Researcher: How does a binder fit a surface where a cluster of acidic side chains lies beside an arginine and a patch of aromatic and aliphatic ones? That is the problem at this mostly helical site on an NTP pyrophosphohydrolase MazG-like domain-containing protein.

The target sequence is: MDLKELQEFVDKWIKTIGETDWTRWNYFSRLVEEVGEVGEVLSIKEGHKKHKKPEDFDLEVELGDILFVTSALANKLGYDLNKCFEKVKKKLDSEFGELS

The starting binder, a nanobody, is: QVQLQESGGGSVQPGGSLTLSCAASGYRSSRRAMGWFRQAPGKENEGVAAIETFGGITTYADSVKGRFTISRDNAKDTVYLRMNSLKPEDTAIYYCASGRWSSLKEIAYAYWGQGTQVTVSS

The predicted pose of the binder on its target:
Amino acid sequence: MDLKELQEFVDKWIKTIGETDWTRWNYFSRLVEEVGEVGEVLSIKEGHKKHKKPEDFDLEVELGDILFVTSALANKLGYDLNKCFEKVKKKLDSEFGELS
Amino acid sequence: QVQLQESGGGSVQPGGSLTLSCAASGYRSSRRAMGWFRQAPGKENEGVAAIETFGGITTYADSVKGRFTISRDNAKDTVYLRMNSLKPEDTAIYYCASGRWSSLKEIAYAYWGQGTQVTVSS
């Protein structure tokens, strides 16, 4: 699945299943929540924070949820994630040289 | 996996009130949205109210707006449905459901409780 396919999947999923009238600020807030969940899971799994049911947390799913919500926000803003990352890649190549 | 258990159902007279509870456990990523649905005898399952776990965005069916309130207590992993001004038409089995995105569509929910009966009769 490439980033275009991901954005198309997320757009269809939200329109079909999610049925939300969310603003770009609602998607941003949800993204912050997902990032916070990754932090909580890392703290629990690495013994920095106690939780009575650590098995209720799945780091791979939490990382996937960040990707899902980032795609939803990009769709709401009308951005192409491939183009977004290509801008970052071009800056990296310019500053550090292409890797091969 | 997610486990959901409803409670608080019963019989009341028209105009009465009830509060339903839904205790949830299991994967938190599968409980980011919670909903209440109901099924009256001989009718299709109907979305009643839904809530997002963060930020508290709520959605209500038109038939219950102003009478029902969905809320949650994150410390207890519990969602509530306070039902006021109950009518005979509200008689149904009420189901708690969990998913990732709040919706009144039952397709949005992967996990379901066993249901609790609410009966409104004079």

Modeller: Every structure and binding effect here comes from computation rather than experiment. Numbering runs sequentially along each chain, not by an antibody scheme. Each variant is built on and compared with the baseline, the best design so far.

Researcher: What comes of changing Tyr27 to Arg and Arg28 to Tyr in the binder's CDR1 loop?

Modeller: The variant comes out behind in the prediction. Arg28 had salt bridges to target Glu37 and Glu40 and a backbone hydrogen bond to Asp56. Tyr28 instead hydrogen-bonds to target Glu62, while Arg27 only rests against Phe57. The relocated charge apparently fails to replace the original pairing.

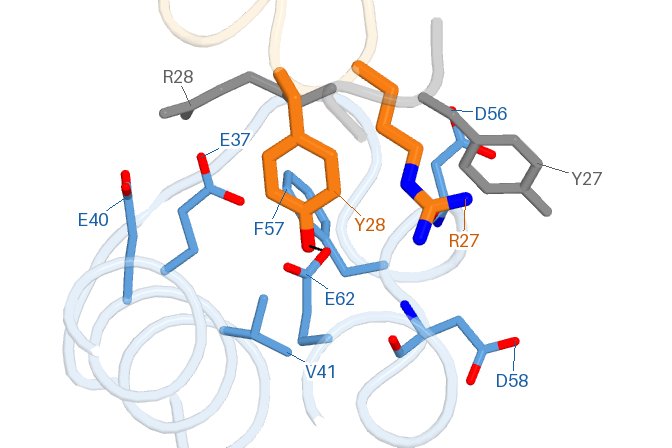
Tyr27 to Arg and Arg28 to Tyr, with old side chains gray, new ones orange, and target residues including Glu37, Phe57 and Glu62 blue. Each close-up shows one of several predicted models, with close polar atoms joined by dashes; the text goes by what most predictions agree on, which may be fewer bonds.

Researcher: And Ile57 to Ser in CDR2, with Leu104 to Gln in CDR3?

Modeller: They come out about level, so the baseline stays. Ser57 gives up isoleucine's contacts with target Trp22 and Asn26, and Gln104 only grazes target Glu19. That packing seems dispensable in this combination.

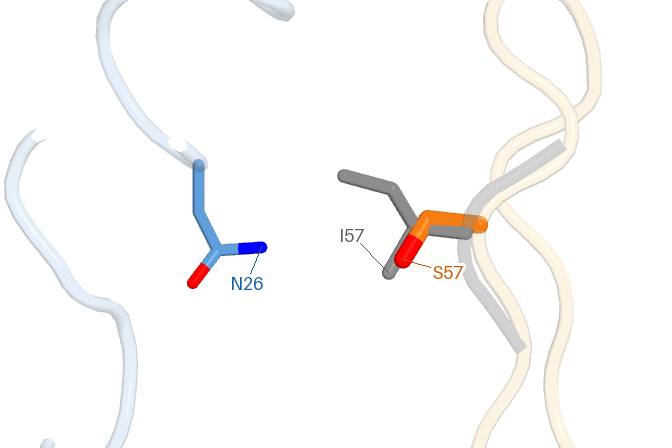
Ile57 to Ser near target Asn26, with the old binder laid onto the new pose.

Researcher: What about Phe54 to Gly in CDR2 and Ile107 to Leu in CDR3?

Modeller: The prediction puts that pair behind. A backbone hydrogen bond replaces the ring's packing against target Glu33, and Leu107 scarcely reaches target Ile17, where isoleucine sat snugly. Either loss of packing could be responsible.

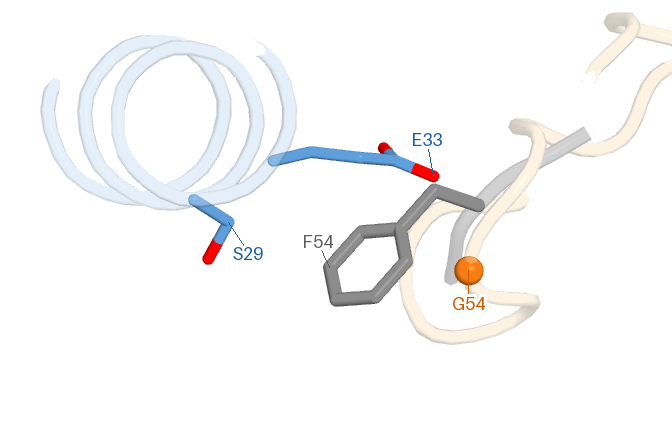
Phe54 to Gly beside target Ser29 and Glu33.

Researcher: How does Arg32 to Tyr, in CDR1, fare alone?

Modeller: It comes out behind. Arg32 formed salt bridges with target Glu33, Glu34, Glu62 and Asp65, whereas Tyr32 holds no lasting contact, and the binder shifts. This acidic cluster probably needs a positive partner.

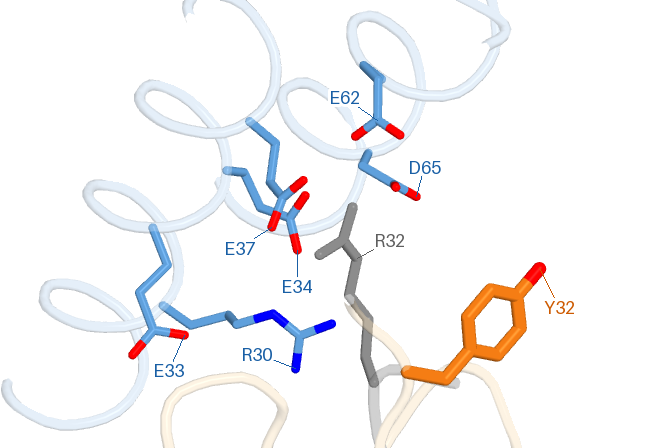
Arg32 to Tyr with target Arg30, Glu33, Glu34, Glu62 and Asp65.

Researcher: Suppose the edits are Arg32 to Lys and Phe54 to Arg?

Modeller: That variant comes out ahead in the prediction and becomes the baseline. Lys32 keeps the bridges to target Glu34, Glu62 and Asp65. Arg54 lies along target Glu33 and Glu37 and pairs with Glu40, which binder Arg28 releases. Another cation plausibly suits this acidic stretch, though the two edits cannot be credited separately.

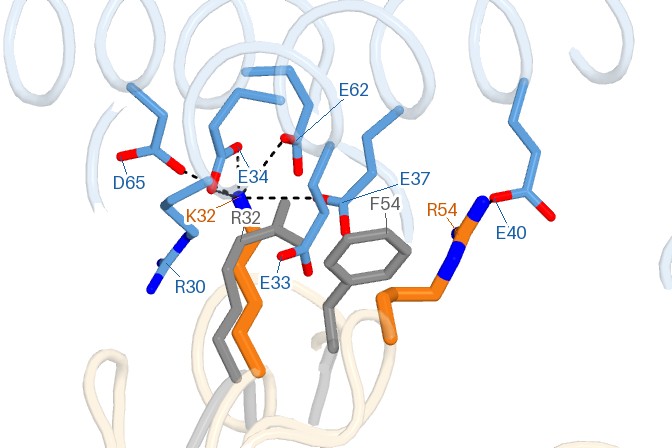
Arg32 to Lys and Phe54 to Arg among target Glu33, Glu34, Glu37, Glu40, Glu62 and Asp65.

Researcher: What do Tyr27 to Val and Arg31 to Ser do in CDR1?

Modeller: They land far behind. In this baseline, binder Tyr27 touches and hydrogen-bonds to target Asp58; valine does neither, and binder Arg28 loses its backbone bond to target Asp56. Position 31 has no stable contact before or after, but removing its charge may reduce longer-range attraction.

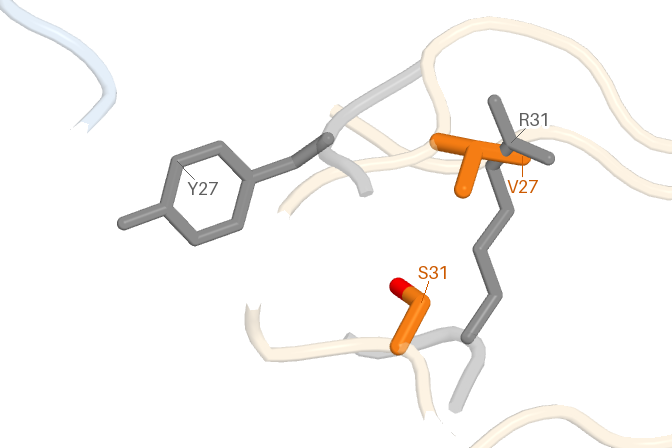
Tyr27 to Val and Arg31 to Ser, with the old binder laid onto the new pose and no target residue near enough to draw.

Researcher: And Gly26 to Pro with Lys32 to Gly, in the same loop?

Modeller: This variant also comes out far behind. Glycine has no side chain to maintain lysine's bridges to target Glu34, Glu62 and Asp65, and Pro26 loses a faint touch on target Asp56. Lost charge is a likely cause, although both edits also alter backbone flexibility.

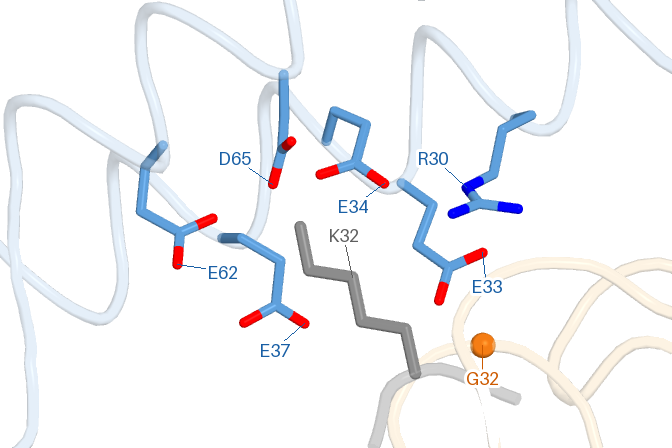
Lys32 to Gly facing target Glu34, Glu62 and Asp65.

Researcher: What happens with Arg28 to Ser in CDR1 and Lys105 to Gln in CDR3?

Modeller: The pair falls behind in the prediction. Ser28 loses arginine's packing against target Phe57 and its backbone bond to Asp56. Position 105 merely moves its hydrogen bond from the backbone of target Lys15 to that of Thr16. Both edits remove positive charge, which may add to the cost.

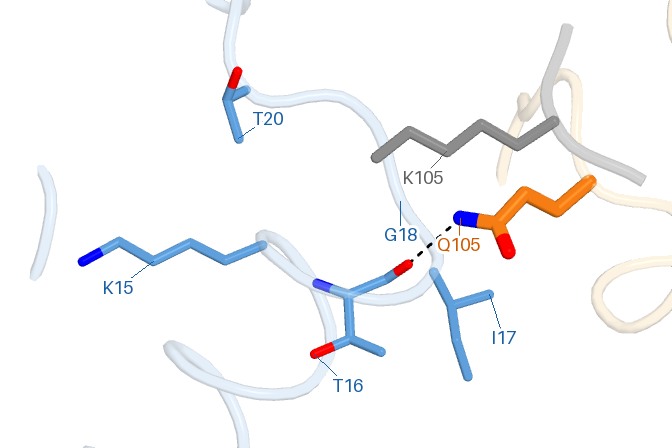
Lys105 to Gln near target Lys15, Thr16 and Ile17.

Researcher: How about Arg31 to Thr in CDR1 with Ser103 to Asp in CDR3?

Modeller: It comes out far behind, and the binder cannot be placed reliably. Previously, Arg31 had no persistent partner and Ser103 only brushed target Ile17 and Gly18, so contacts do not explain the result. A more negative binder may simply suit this acidic site poorly.

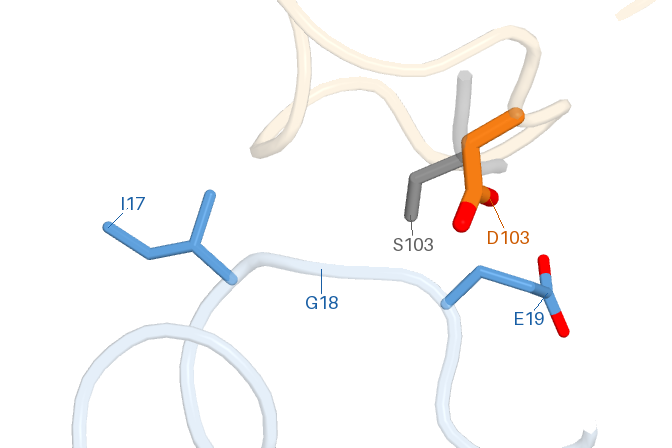
Ser103 to Asp with target Ile17, Gly18 and Glu19.

Researcher: What about Ser29 to Lys in CDR1 with Trp101 to Phe in CDR3?

Modeller: The prediction puts this variant ahead, and both edits carry forward. Binder Ser29 offered a hydrogen bond to target Glu62; Lys29 forms salt bridges with Glu34, Glu37, Glu62 and Asp65. Binder Lys32 now pairs with target Glu33, Glu34 and Glu37. The smaller Phe101 keeps tryptophan's contacts with target Trp13, Trp22, Arg30 and Phe68, exchanging target Tyr27 and Val69 for Ile14. Fuller pairing of the acids could explain the gain, but the ring change may contribute.

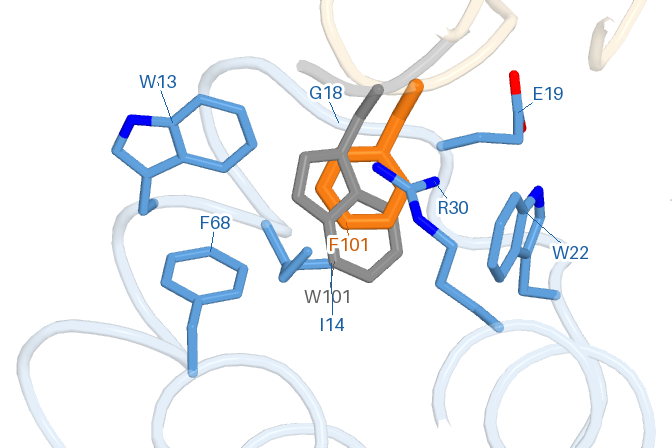
Trp101 to Phe among target Trp13, Ile14, Trp22, Arg30 and Phe68.

Researcher: On that baseline, what does Lys32 to Tyr do?

Modeller: It comes out roughly even, and lysine stays. The salt bridges give way to a hydrogen bond with target Glu37, while binder Arg54 picks up target Glu33 and Glu34. Tyrosine was costly here earlier, so perhaps binder Lys29 and Arg54 now cover the acids in its place.

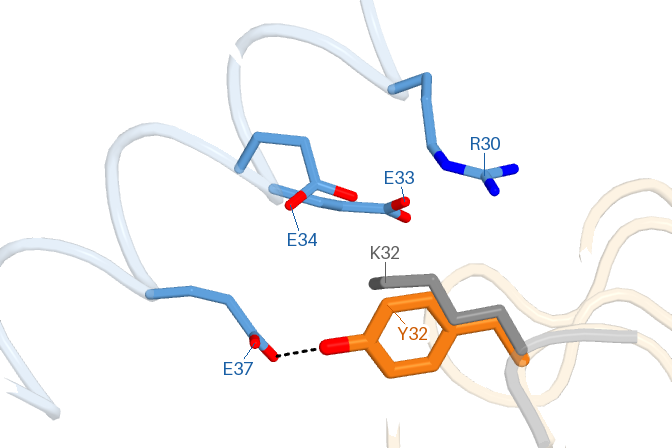
Lys32 to Tyr beside target Arg30, Glu33, Glu34 and Glu37.

Researcher: And Tyr27 to Arg together with Lys32 to Arg?

Modeller: They come out far behind in the prediction. Arg27 trades light contact with target Asp56 and Val61 for a bridge to Glu62, and Arg32 keeps lysine's acidic partners. However, binder Arg28 loses target Glu62, and binder Lys29 loses target Glu37. The arginines may compete with their neighbours, though the contacts hardly explain so large a drop.

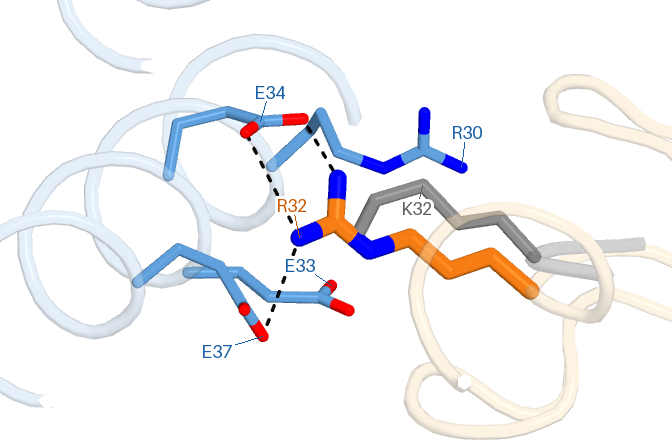
Lys32 to Arg beside target Arg30, Glu33, Glu34 and Glu37.

Researcher: What does Ser102 to Pro do in CDR3?

Modeller: It comes out ahead and joins the baseline. Serine only skimmed target Glu19 and Trp22, whereas proline sits against Trp22. Binder Arg100 gains a bridge to target Asp65, and Phe101 exchanges target Ile14 and Arg30 for Ile17 and Glu19. Proline probably helps by offering the indole a nonpolar ring and restraining the loop.

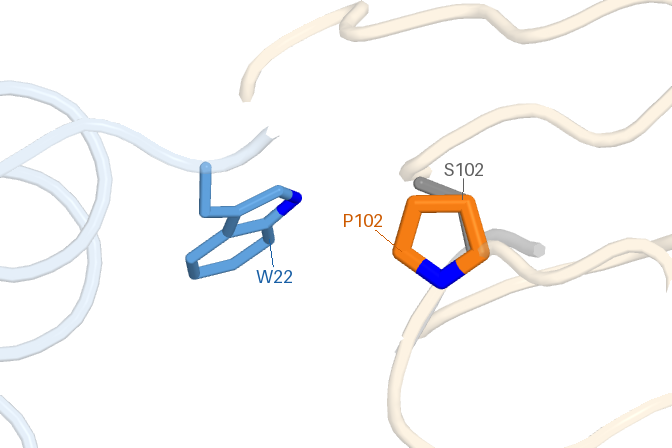
Ser102 to Pro next to target Trp22.

Researcher: What follows from Lys29 to Ser in CDR1 and Glu52 to Arg in CDR2?

Modeller: That variant ends up far behind. Lysine's network of salt bridges shrinks to a hydrogen bond with target Glu62. Arg52 reaches target Glu33, Glu34 and Glu37, but puts a positive charge beside target Arg30, glutamate's former partner. Either edit could be costly.

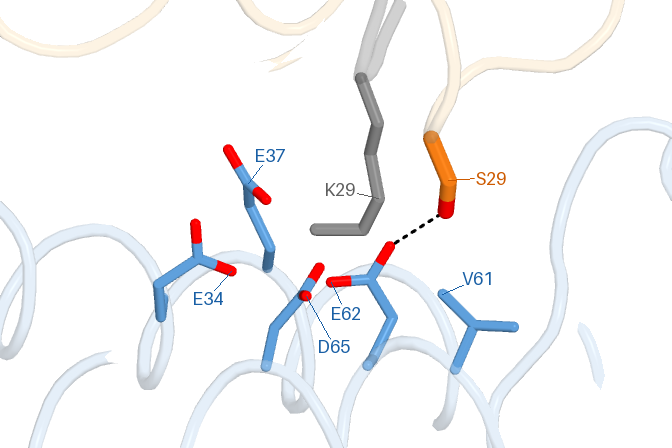
Lys29 to Ser with target Glu34, Glu37, Glu62 and Asp65.

Researcher: And Glu52 to Leu by itself?

Modeller: The prediction places it far behind. Leucine preserves the contact with target Trp22 but cannot form the salt bridge to Arg30. That bridge appears to outweigh any repulsion between binder Glu52 and target Glu33.

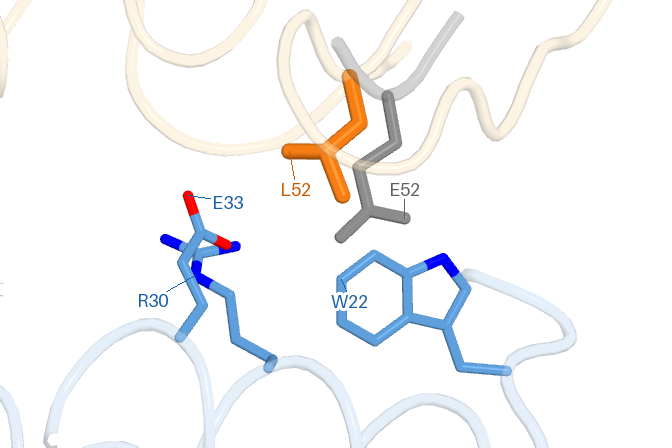
Glu52 to Leu near target Trp22, Arg30 and Glu33.

Researcher: How does Ile57 to Pro fare in CDR2?

Modeller: It comes out about level and is not carried forward. Proline lies against target Trp22 and Asn26 as isoleucine did, and binder Thr59 adds a hydrogen bond to target Asp21. Together with the serine variant, this suggests a tolerant position.

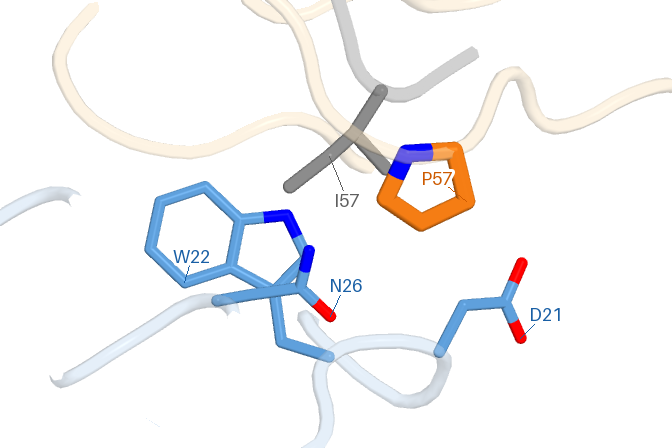
Ile57 to Pro near target Asp21, Trp22 and Asn26.

Researcher: What about Glu52 to Ile?

Modeller: It comes out far behind in the prediction. Isoleucine touches both target Trp22 and Arg30, but the salt bridge is gone. As with leucine, nonpolar contact seems a poor substitute for pairing that charge.

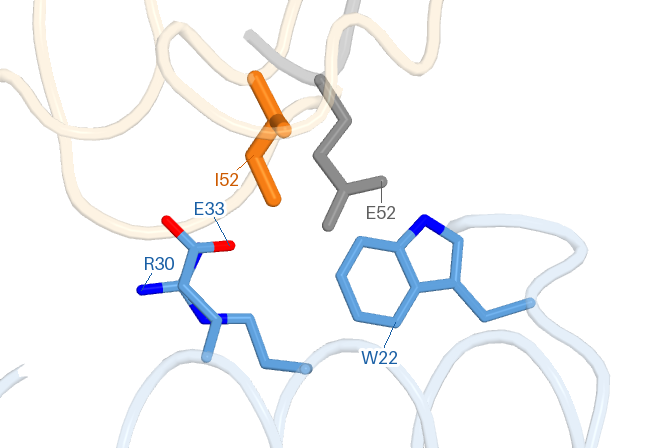
Glu52 to Ile near target Trp22, Arg30 and Glu33.

Researcher: And Lys32 to Leu with Lys105 to Asp?

Modeller: Those edits fall far behind. Leu32 loses the bridges to target Glu33, Glu34 and Glu37, and Asp105 loses lysine's contact with target Gly18. Since neutral tyrosine was tolerated at position 32 once Lys29 was present, the charge reversal at 105 or the combined loss of positive charge may matter more.

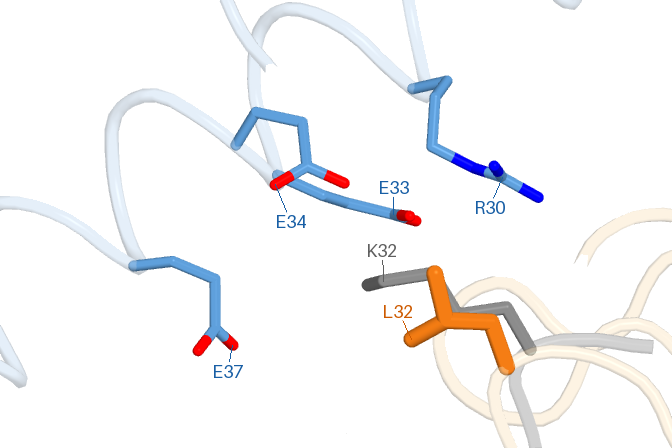
Lys32 to Leu beside target Arg30, Glu33, Glu34 and Glu37.

Researcher: What comes of Lys32 to Arg in CDR1 and Arg100 to Tyr in CDR3?

Modeller: The pair comes out behind. Arg32 keeps only target Glu34 as a salt-bridge partner and lies close to the like-charged Arg30. Tyr100 retains contact with target Trp13 and the backbone bond to Arg30, and adds Phe68, but its link to Asp65 becomes a neutral hydrogen bond. Extra packing apparently does not repay the lost ion pairs.

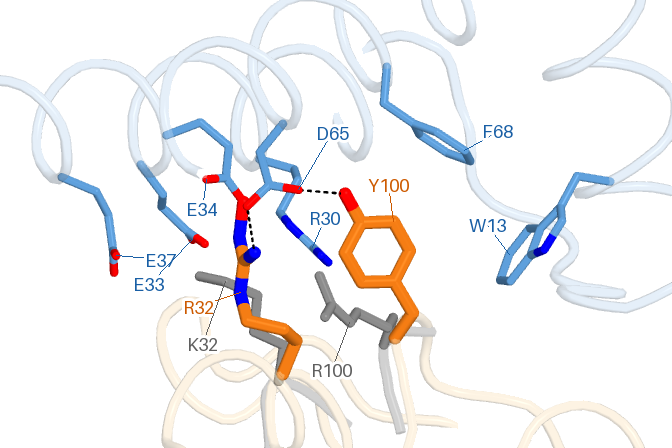
Lys32 to Arg and Arg100 to Tyr with target Trp13, Arg30, Glu34, Asp65 and Phe68.

Researcher: Which design is best overall?

Modeller: The one carrying Ser29 to Lys, Arg32 to Lys, Phe54 to Arg, Trp101 to Phe and Ser102 to Pro. It comes out far ahead of the start in the prediction, with a confidently modelled interface.

Its sequence is: QVQLQESGGGSVQPGGSLTLSCAASGYRKSRKAMGWFRQAPGKENEGVAAIETRGGITTYADSVKGRFTISRDNAKDTVYLRMNSLKPEDTAIYYCASGRFPSLKEIAYAYWGQGTQVTVSS

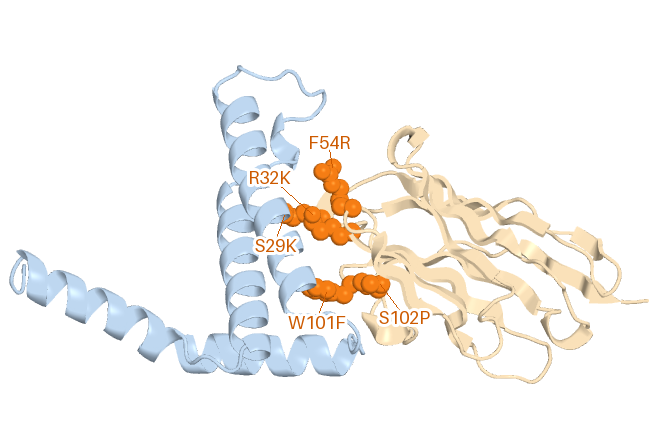
The whole final complex, with the target pale blue, the binder pale orange and side chains that differ from the start as orange spheres.

Researcher: So what does this target want from a binder?

Modeller: The predictions favor well-placed cations facing target Glu33, Glu34, Glu37, Glu62 and Asp65, supplied by binder Arg28, Lys29, Lys32, Arg54 and Arg100. They also favor an acid, binder Glu52, opposite target Arg30. For the nonpolar patch, they favor an aromatic ring at binder position 101 against target Trp13, Trp22 and Phe68, with proline at 102 against Trp22. Binder position 57 looks tolerant, and 32 can accept tyrosine when its neighbours cover the acids.

They argue against replacing binder Glu52, stripping positive charge from the loops, or assuming that any added arginine helps: both variants with arginine at binder position 27 come out behind, though each carries a second edit.